A binder at this site on the DUF2608 domain-containing protein faced a mixed chemical problem. The surface joined a helix bearing aromatic, aliphatic and charged side chains to loops with exposed backbone and acidic groups, so nonpolar surface had to be covered without stranding polar atoms. Each effect described here rests on an interface score computed from a predicted structure, and neither structures nor outcomes were measured.

Target sequence: MHNITSSFTTASSASEILELIKNITAEALIFLDVDDTIITPKSVTFRKPPYNQMLDRIKANKGNYDNFEEIVSNWRLQRKVILIDEEWGQVLNTLKKHYFVYALTQMSRGKFGNIPSMQEWRYEELKSLGIEFSDNKKLAIFNSAKKDDAVFYKGIFITGNHSKSGTLAKFSKELQASFIVFVDDRKNHIEDMQNYCEKNNIGFLGILFDGLKNLLGESEPKLARFQEQYLIENAEWLEDVEAYKLMAESS

Starting 91-residue minibinder: SSNSAAARVRRMLRGASRAVRILAYLLERLDEMPPGSNPRLKEALRQDMRSLAGAMTSEEYDQVMAAMDRAERESGESLSYHQRIVREGAR

In the starting model, the binder's second and third helices and the loop between them lay against the target's C-terminal helix and nearby loops. Each variant was built from, and compared with, the best design so far, called the incumbent. All swaps were in the binder.

## Variant 1: Asn38→His

The binder's loop residue Asn38 rested against target Val44 and hydrogen-bonded to target Glu220 and the backbone of Glu218. With histidine there, the variant scored far below the starting design. No reliable bound arrangement emerged, but a plausible explanation was that the bulkier ring could not reproduce the bonding geometry of the small amide.

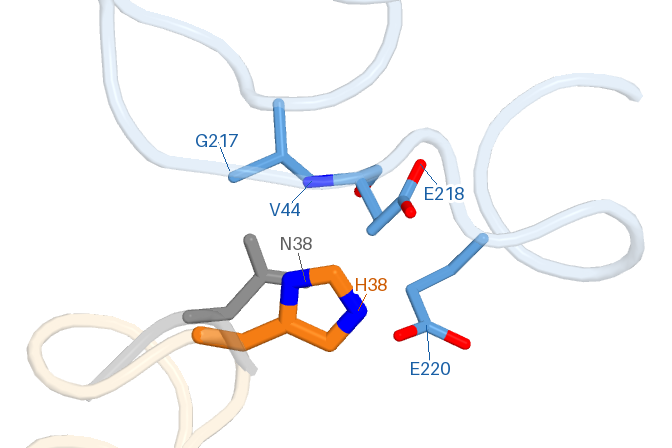
Asn38→His laid onto the earlier pose near target Val44, Gly217, Glu218 and Glu220, with the old side chain gray, the new one orange and target residues blue. These views use one predicted model apiece and draw its polar contacts as dashes; the description keeps to bonds found in a majority of the models.

## Variant 2: Arg18→Thr + Asn38→Gln

Arg18, in the binder's second helix, formed a salt bridge with target Glu249, while Asn38 bonded to the target's Glu218–Glu220 loop. This variant was predicted to bind much worse, and its placement on the target was uncertain. Threonine removed a positive charge, and glutamine held the amide one carbon farther out. Either could have been responsible.

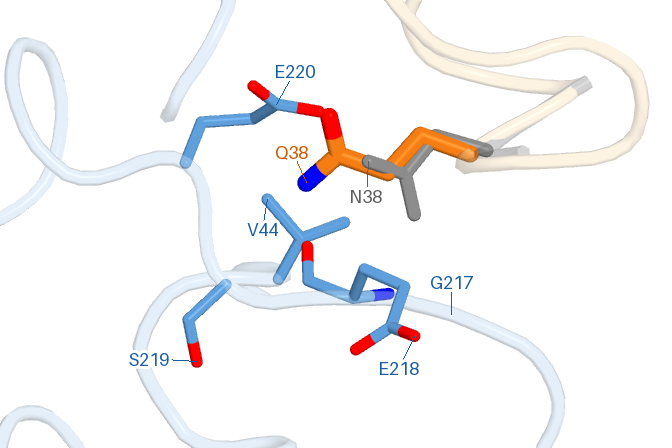
Asn38→Gln superimposed on the earlier pose, with target Val44 and Gly217 through Glu220.

## Variant 3: Arg10→His + Leu41→Phe

In the binder's first helix, Arg10 hydrogen-bonded to target Ser251; in its third, Leu41 leaned on target Tyr244. The predicted effect was strongly negative, and the complex could not be modelled with confidence. Histidine may have fallen short of the serine, or phenylalanine may have crowded the tyrosine.

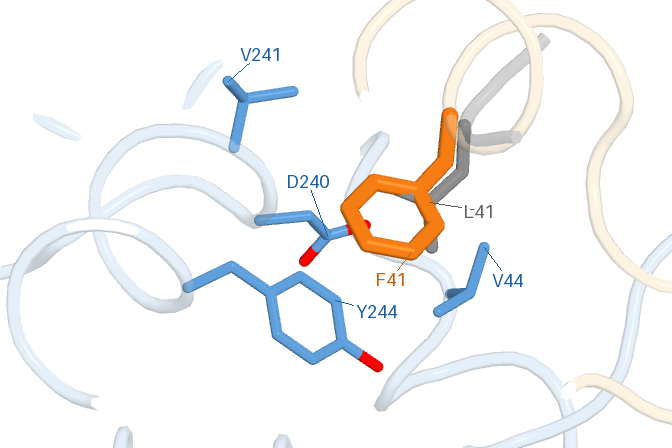
Leu41→Phe overlaid on the earlier pose beside target Val44, Asp240, Val241 and Tyr244.

## Variant 4: Tyr25→Asp

Tyr25, in the binder's second helix, covered target Met247, Ala248 and Ser251. The aspartate variant was expected to be a far weaker binder. It yielded no dependable pose, probably because a broad ring had given way to a short carboxylate that would be costly to bury against a largely nonpolar patch.

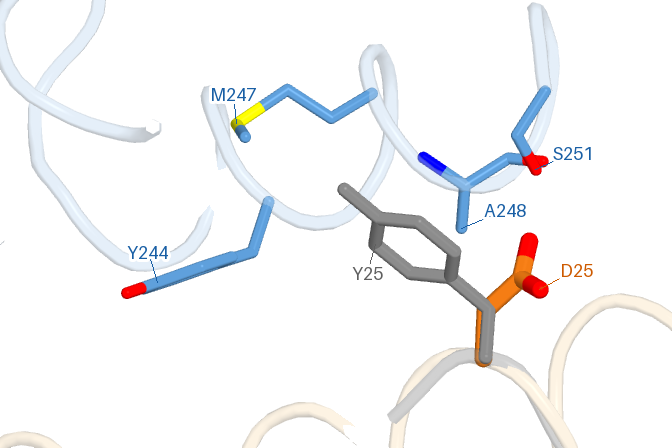
Tyr25→Asp laid onto the earlier pose, with target Tyr244, Met247, Ala248 and Ser251.

## Variant 5: Leu45→Ile

Leu45, in the binder's third helix, sat against target Tyr244. Its isomer scored far above the starting design, and this variant became the incumbent.

Ile45 kept the same partner, but the surrounding contacts shifted. Binder Ile22 moved from target Ala248 and Glu249 to Lys245, binder Tyr25 traded target Ser251 for Tyr244, and binder Asp48 reached target Val241. Branching closer to the backbone may have let the helices settle more snugly around the target's tyrosine.

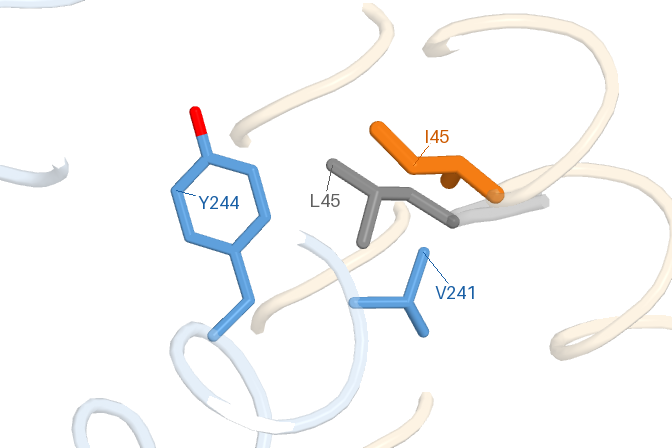
Leu45→Ile with target Val241 and Tyr244.

## Variant 6: Leu41→Phe

In the new incumbent, binder Leu41 nestled among target Val44, Asp240 and Tyr244. Phenylalanine, now introduced alone, was predicted to bind much more weakly and left the docking unresolved. The space apparently suited a branched aliphatic group better than a larger, rigid ring, which could also have accounted for variant 3.

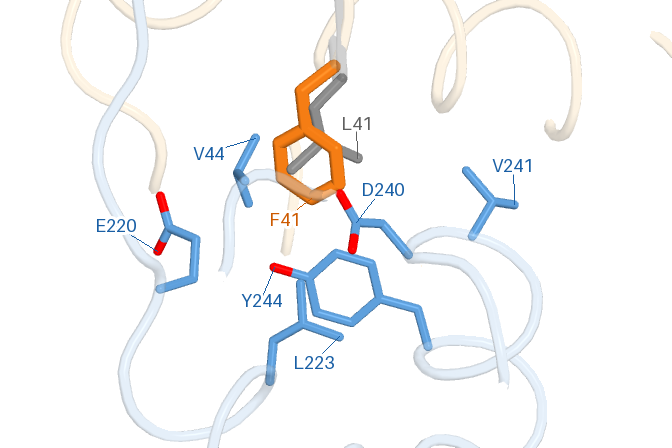
Leu41→Phe superimposed on the earlier pose among target Val44, Glu220, Leu223, Asp240, Val241 and Tyr244.

## Variant 7: Leu26→Lys + Asp48→Glu

Leu26, in the binder's second helix, only grazed target Tyr244. Asp48, in the third, touched target Val241 and formed a salt bridge with Lys245. Together the swaps scored far below the incumbent, with no trustworthy model of the complex. Lysine might have brought an unwelcome charge to the nonpolar cluster around the tyrosine, but this variant alone could not separate the two effects.

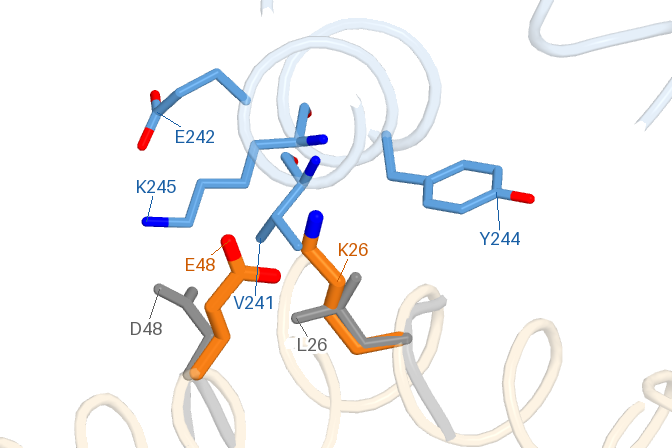
Leu26→Lys + Asp48→Glu overlaid on the earlier pose near target Val241, Glu242, Tyr244 and Lys245.

## Variant 8: Arg10→His + Asn38→Ser

Binder Arg10 still bonded to target Ser251, and binder Asn38 fitted against target Val44, Gly217 and Glu218 while retaining its hydrogen bonds. A much weaker binder was expected from this pair, and no convincing pose was found. Both replacements were shorter and might have failed to reach their partners, so neither could be singled out.

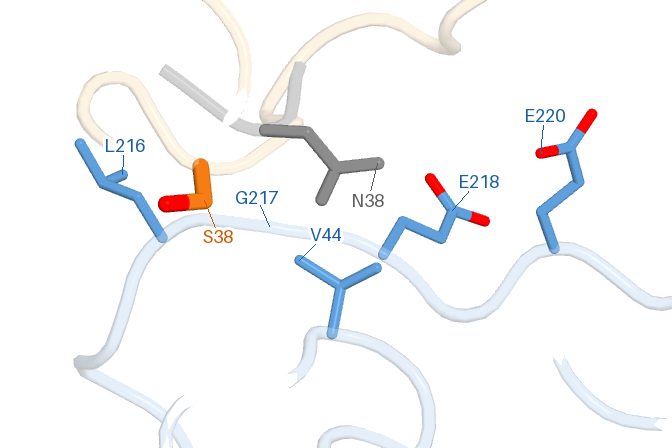
Asn38→Ser with target Val44, Leu216, Gly217, Glu218 and Glu220.

## Variant 9: Arg10→Lys + Ala44→Met

Arg10 supplied the hydrogen bond to target Ser251, while Ala44, in the binder's third helix, brushed target Val241. The variant was predicted to bind far worse. Lys10 kept only a glancing contact with the serine, although Met44 rested against the valine. The lost bond or the added bulk could have been the cause; an extra nonpolar contact did not guarantee a gain.

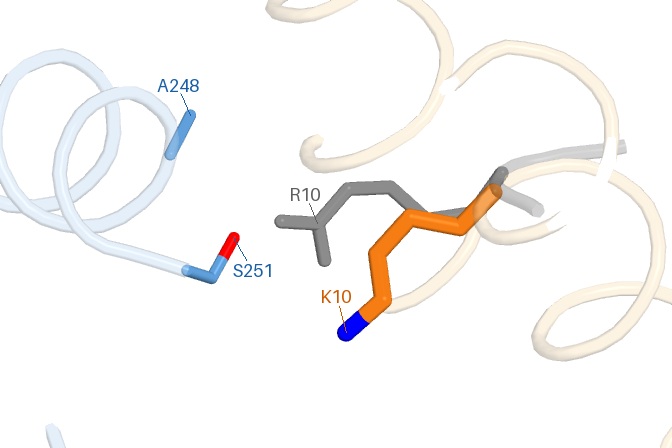
Arg10→Lys with target Ala248 and Ser251.

## Variant 10: Asn38→His

This swap was repeated in the Ile45 background, where Asn38 still bonded to target Glu220 and the Glu218 backbone. The predicted effect was again strongly negative, and the binder's position was again ill-defined. The agreement between backgrounds suggested a local mismatch between histidine and the target loop.

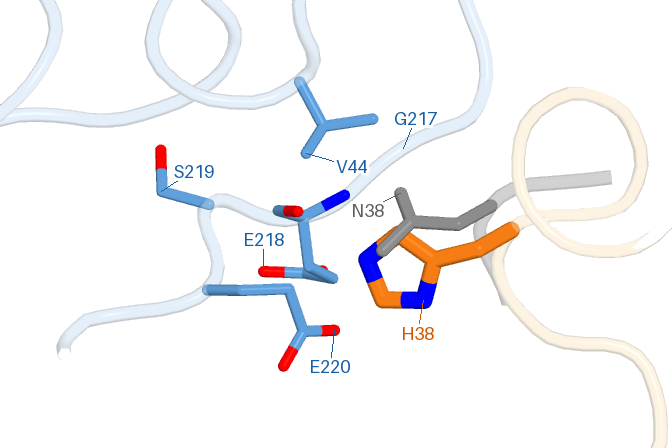
Asn38→His laid onto the earlier pose, with target Val44 and Gly217 through Glu220.

## Variant 11: Asp48→Glu

Binder Asp48, which touched target Val241 and paired with Lys245, was lengthened without any accompanying swap. The variant was predicted to bind much more tightly and replaced the incumbent.

Glu48 preserved both interactions and also lay against the Lys245 side chain. The extra methylene probably allowed closer packing while keeping the charges paired. By comparison, Leu26→Lys now appeared to be the damaging swap in variant 7.

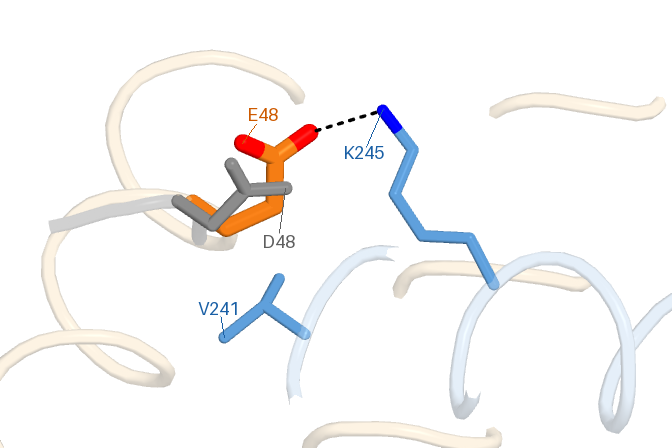
Asp48→Glu with target Val241 and Lys245.

## Variant 12: Ala44→Asp + Glu72→Ile

Binder Ala44 made only marginal contact with target Val241, and Glu72, in the binder's fourth helix, had no persistent partner on the target. The pair scored above the incumbent and was carried forward.

Asp44 formed a new salt bridge with target Lys42, whereas Ile72 remained unengaged. The charge pair offered the more direct explanation, but neither swap was tested alone, and an indirect contribution from isoleucine could not be excluded.

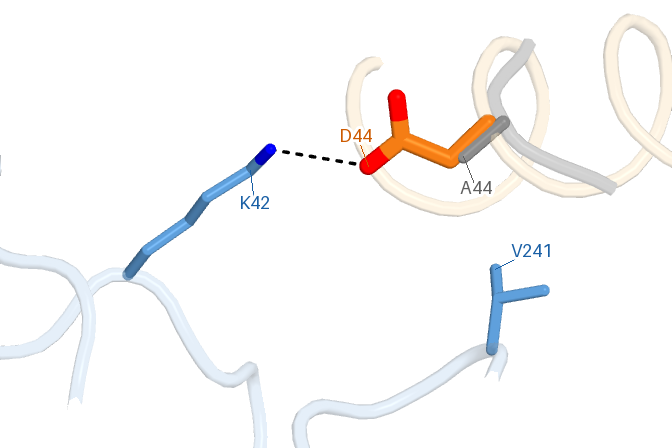
Ala44→Asp with target Lys42 and Val241.

## Variant 13: Ile45→Arg

Binder Ile45 continued to press against target Tyr244. With arginine in its place, the design was expected to be a much weaker binder, and no credible docking was obtained. Although arginine can stack on aromatic rings, its length and charge were probably hard to accommodate in this close nonpolar contact.

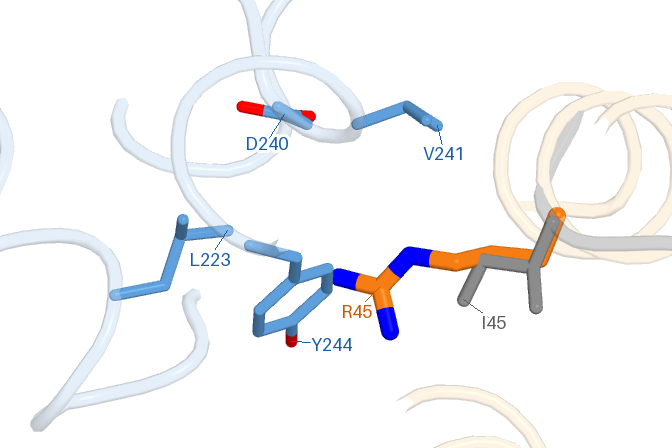
Ile45→Arg superimposed on the earlier pose near target Leu223, Asp240, Val241 and Tyr244.

## Variant 14: Asn38→Met + Arg50→Met

Binder Asn38 held its hydrogen bonds to the target loop, while Arg50, in the third helix, made no lasting contact with the target. The double methionine variant scored far below the incumbent, and its binding mode was indeterminate. Loss of the amide's hydrogen bonds was the likelier cause, though Arg50 might have supported the binder's own fold.

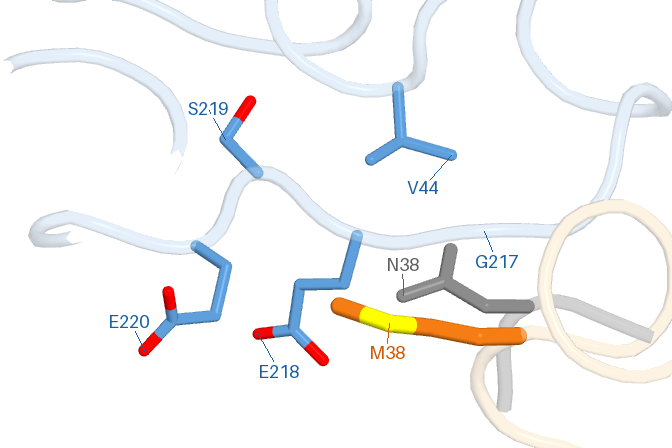
Asn38→Met with target Val44 and Gly217 through Glu220.

## Variant 15: Met33→Asn + Asn38→Thr

Both positions lay in the binder's loop, with Met33 against target Tyr244 and Asn38 bonded to target Glu218 and Glu220. The variant was predicted to bind far more weakly.

Asn33 no longer engaged the target, and Thr38 touched target Leu216 in place of the former contacts. Binder Arg29 gained a salt bridge to target Glu220, which apparently did not make up for the combined loss of packing and hydrogen bonds.

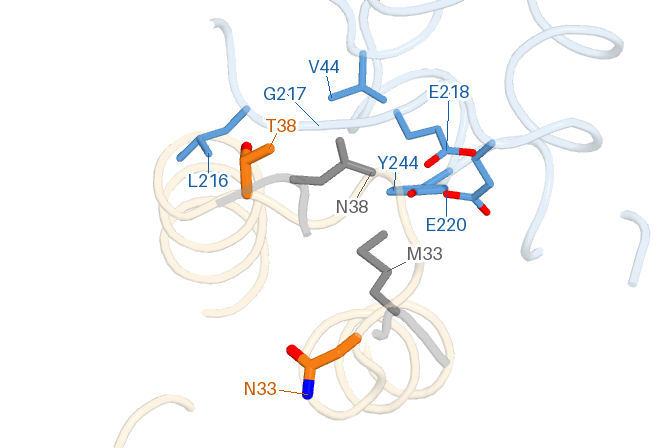
Met33→Asn + Asn38→Thr with target Val44, Leu216, Gly217, Glu218, Glu220 and Tyr244.

## Variant 16: Ile45→Ser

Here binder Ile45, in contact with target Tyr244, was exchanged for a small polar residue. The predicted effect was negative, though less severe than with arginine. Ser45 merely skimmed target Val241 and Tyr244, and binder Asn38 lost its hydrogen bond to target Glu220. Poorer filling beside the tyrosine may therefore have loosened the neighboring loop as well.

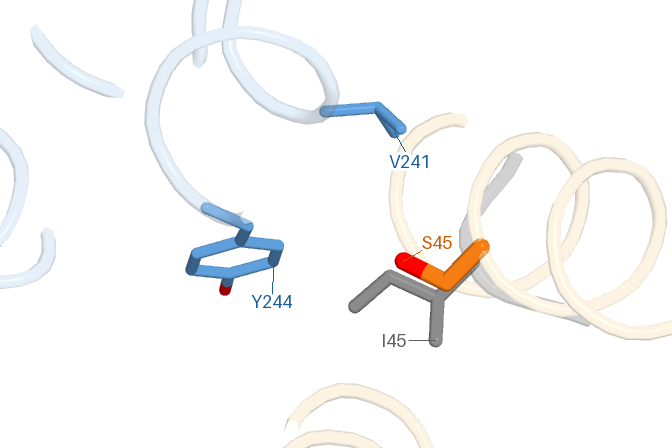
Ile45→Ser with target Val241 and Tyr244.

## The final design and the target's preferences

Variant 12 was the best design overall, carrying Leu45→Ile + Asp48→Glu + Ala44→Asp + Glu72→Ile. It scored far above the starting design, and its interface was modelled with confidence.

Final sequence: SSNSAAARVRRMLRGASRAVRILAYLLERLDEMPPGSNPRLKEDIRQEMRSLAGAMTSEEYDQVMAAMDRAIRESGESLSYHQRIVREGAR

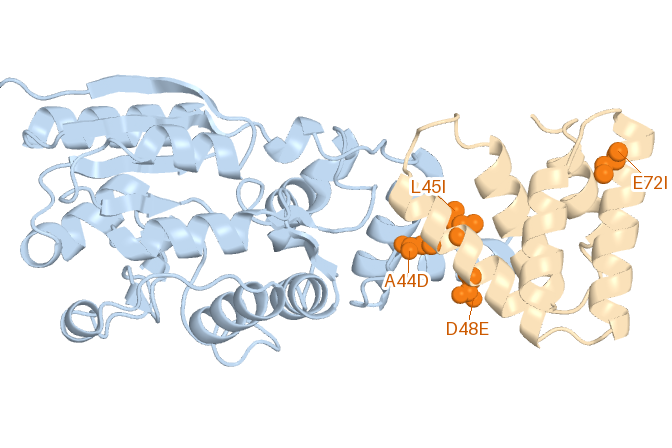
The whole final complex, with the target pale blue, the binder pale orange and side chains that differ from the start shown as orange spheres.

The predictions favored a close, largely nonpolar collar around target Tyr244, formed by binder Tyr25, Leu26, Arg29, Met33, Leu41 and Ile45. Shape mattered within it: isoleucine outperformed leucine, serine and arginine at position 45, and leucine outperformed phenylalanine at 41. Tyrosine at 25, which also covered target Met247 and Ala248, was strongly preferred to aspartate.

Around this core, the predictions favored polar groups of the right reach. These were asparagine at binder position 38 for the target's Glu218 backbone and Glu220, glutamate at 48 for target Lys245, and probably aspartate at 44 for target Lys42. Binder Arg10 and Arg18 retained their links to target Ser251 and Glu249, although their importance was never tested separately. The changes to avoid, by these predictions, were new charges at binder positions 25, 45 and probably 26, extra bulk at 41, too small a side chain at 45, and replacement of Asn38, since every variant lacking it scored far below its incumbent.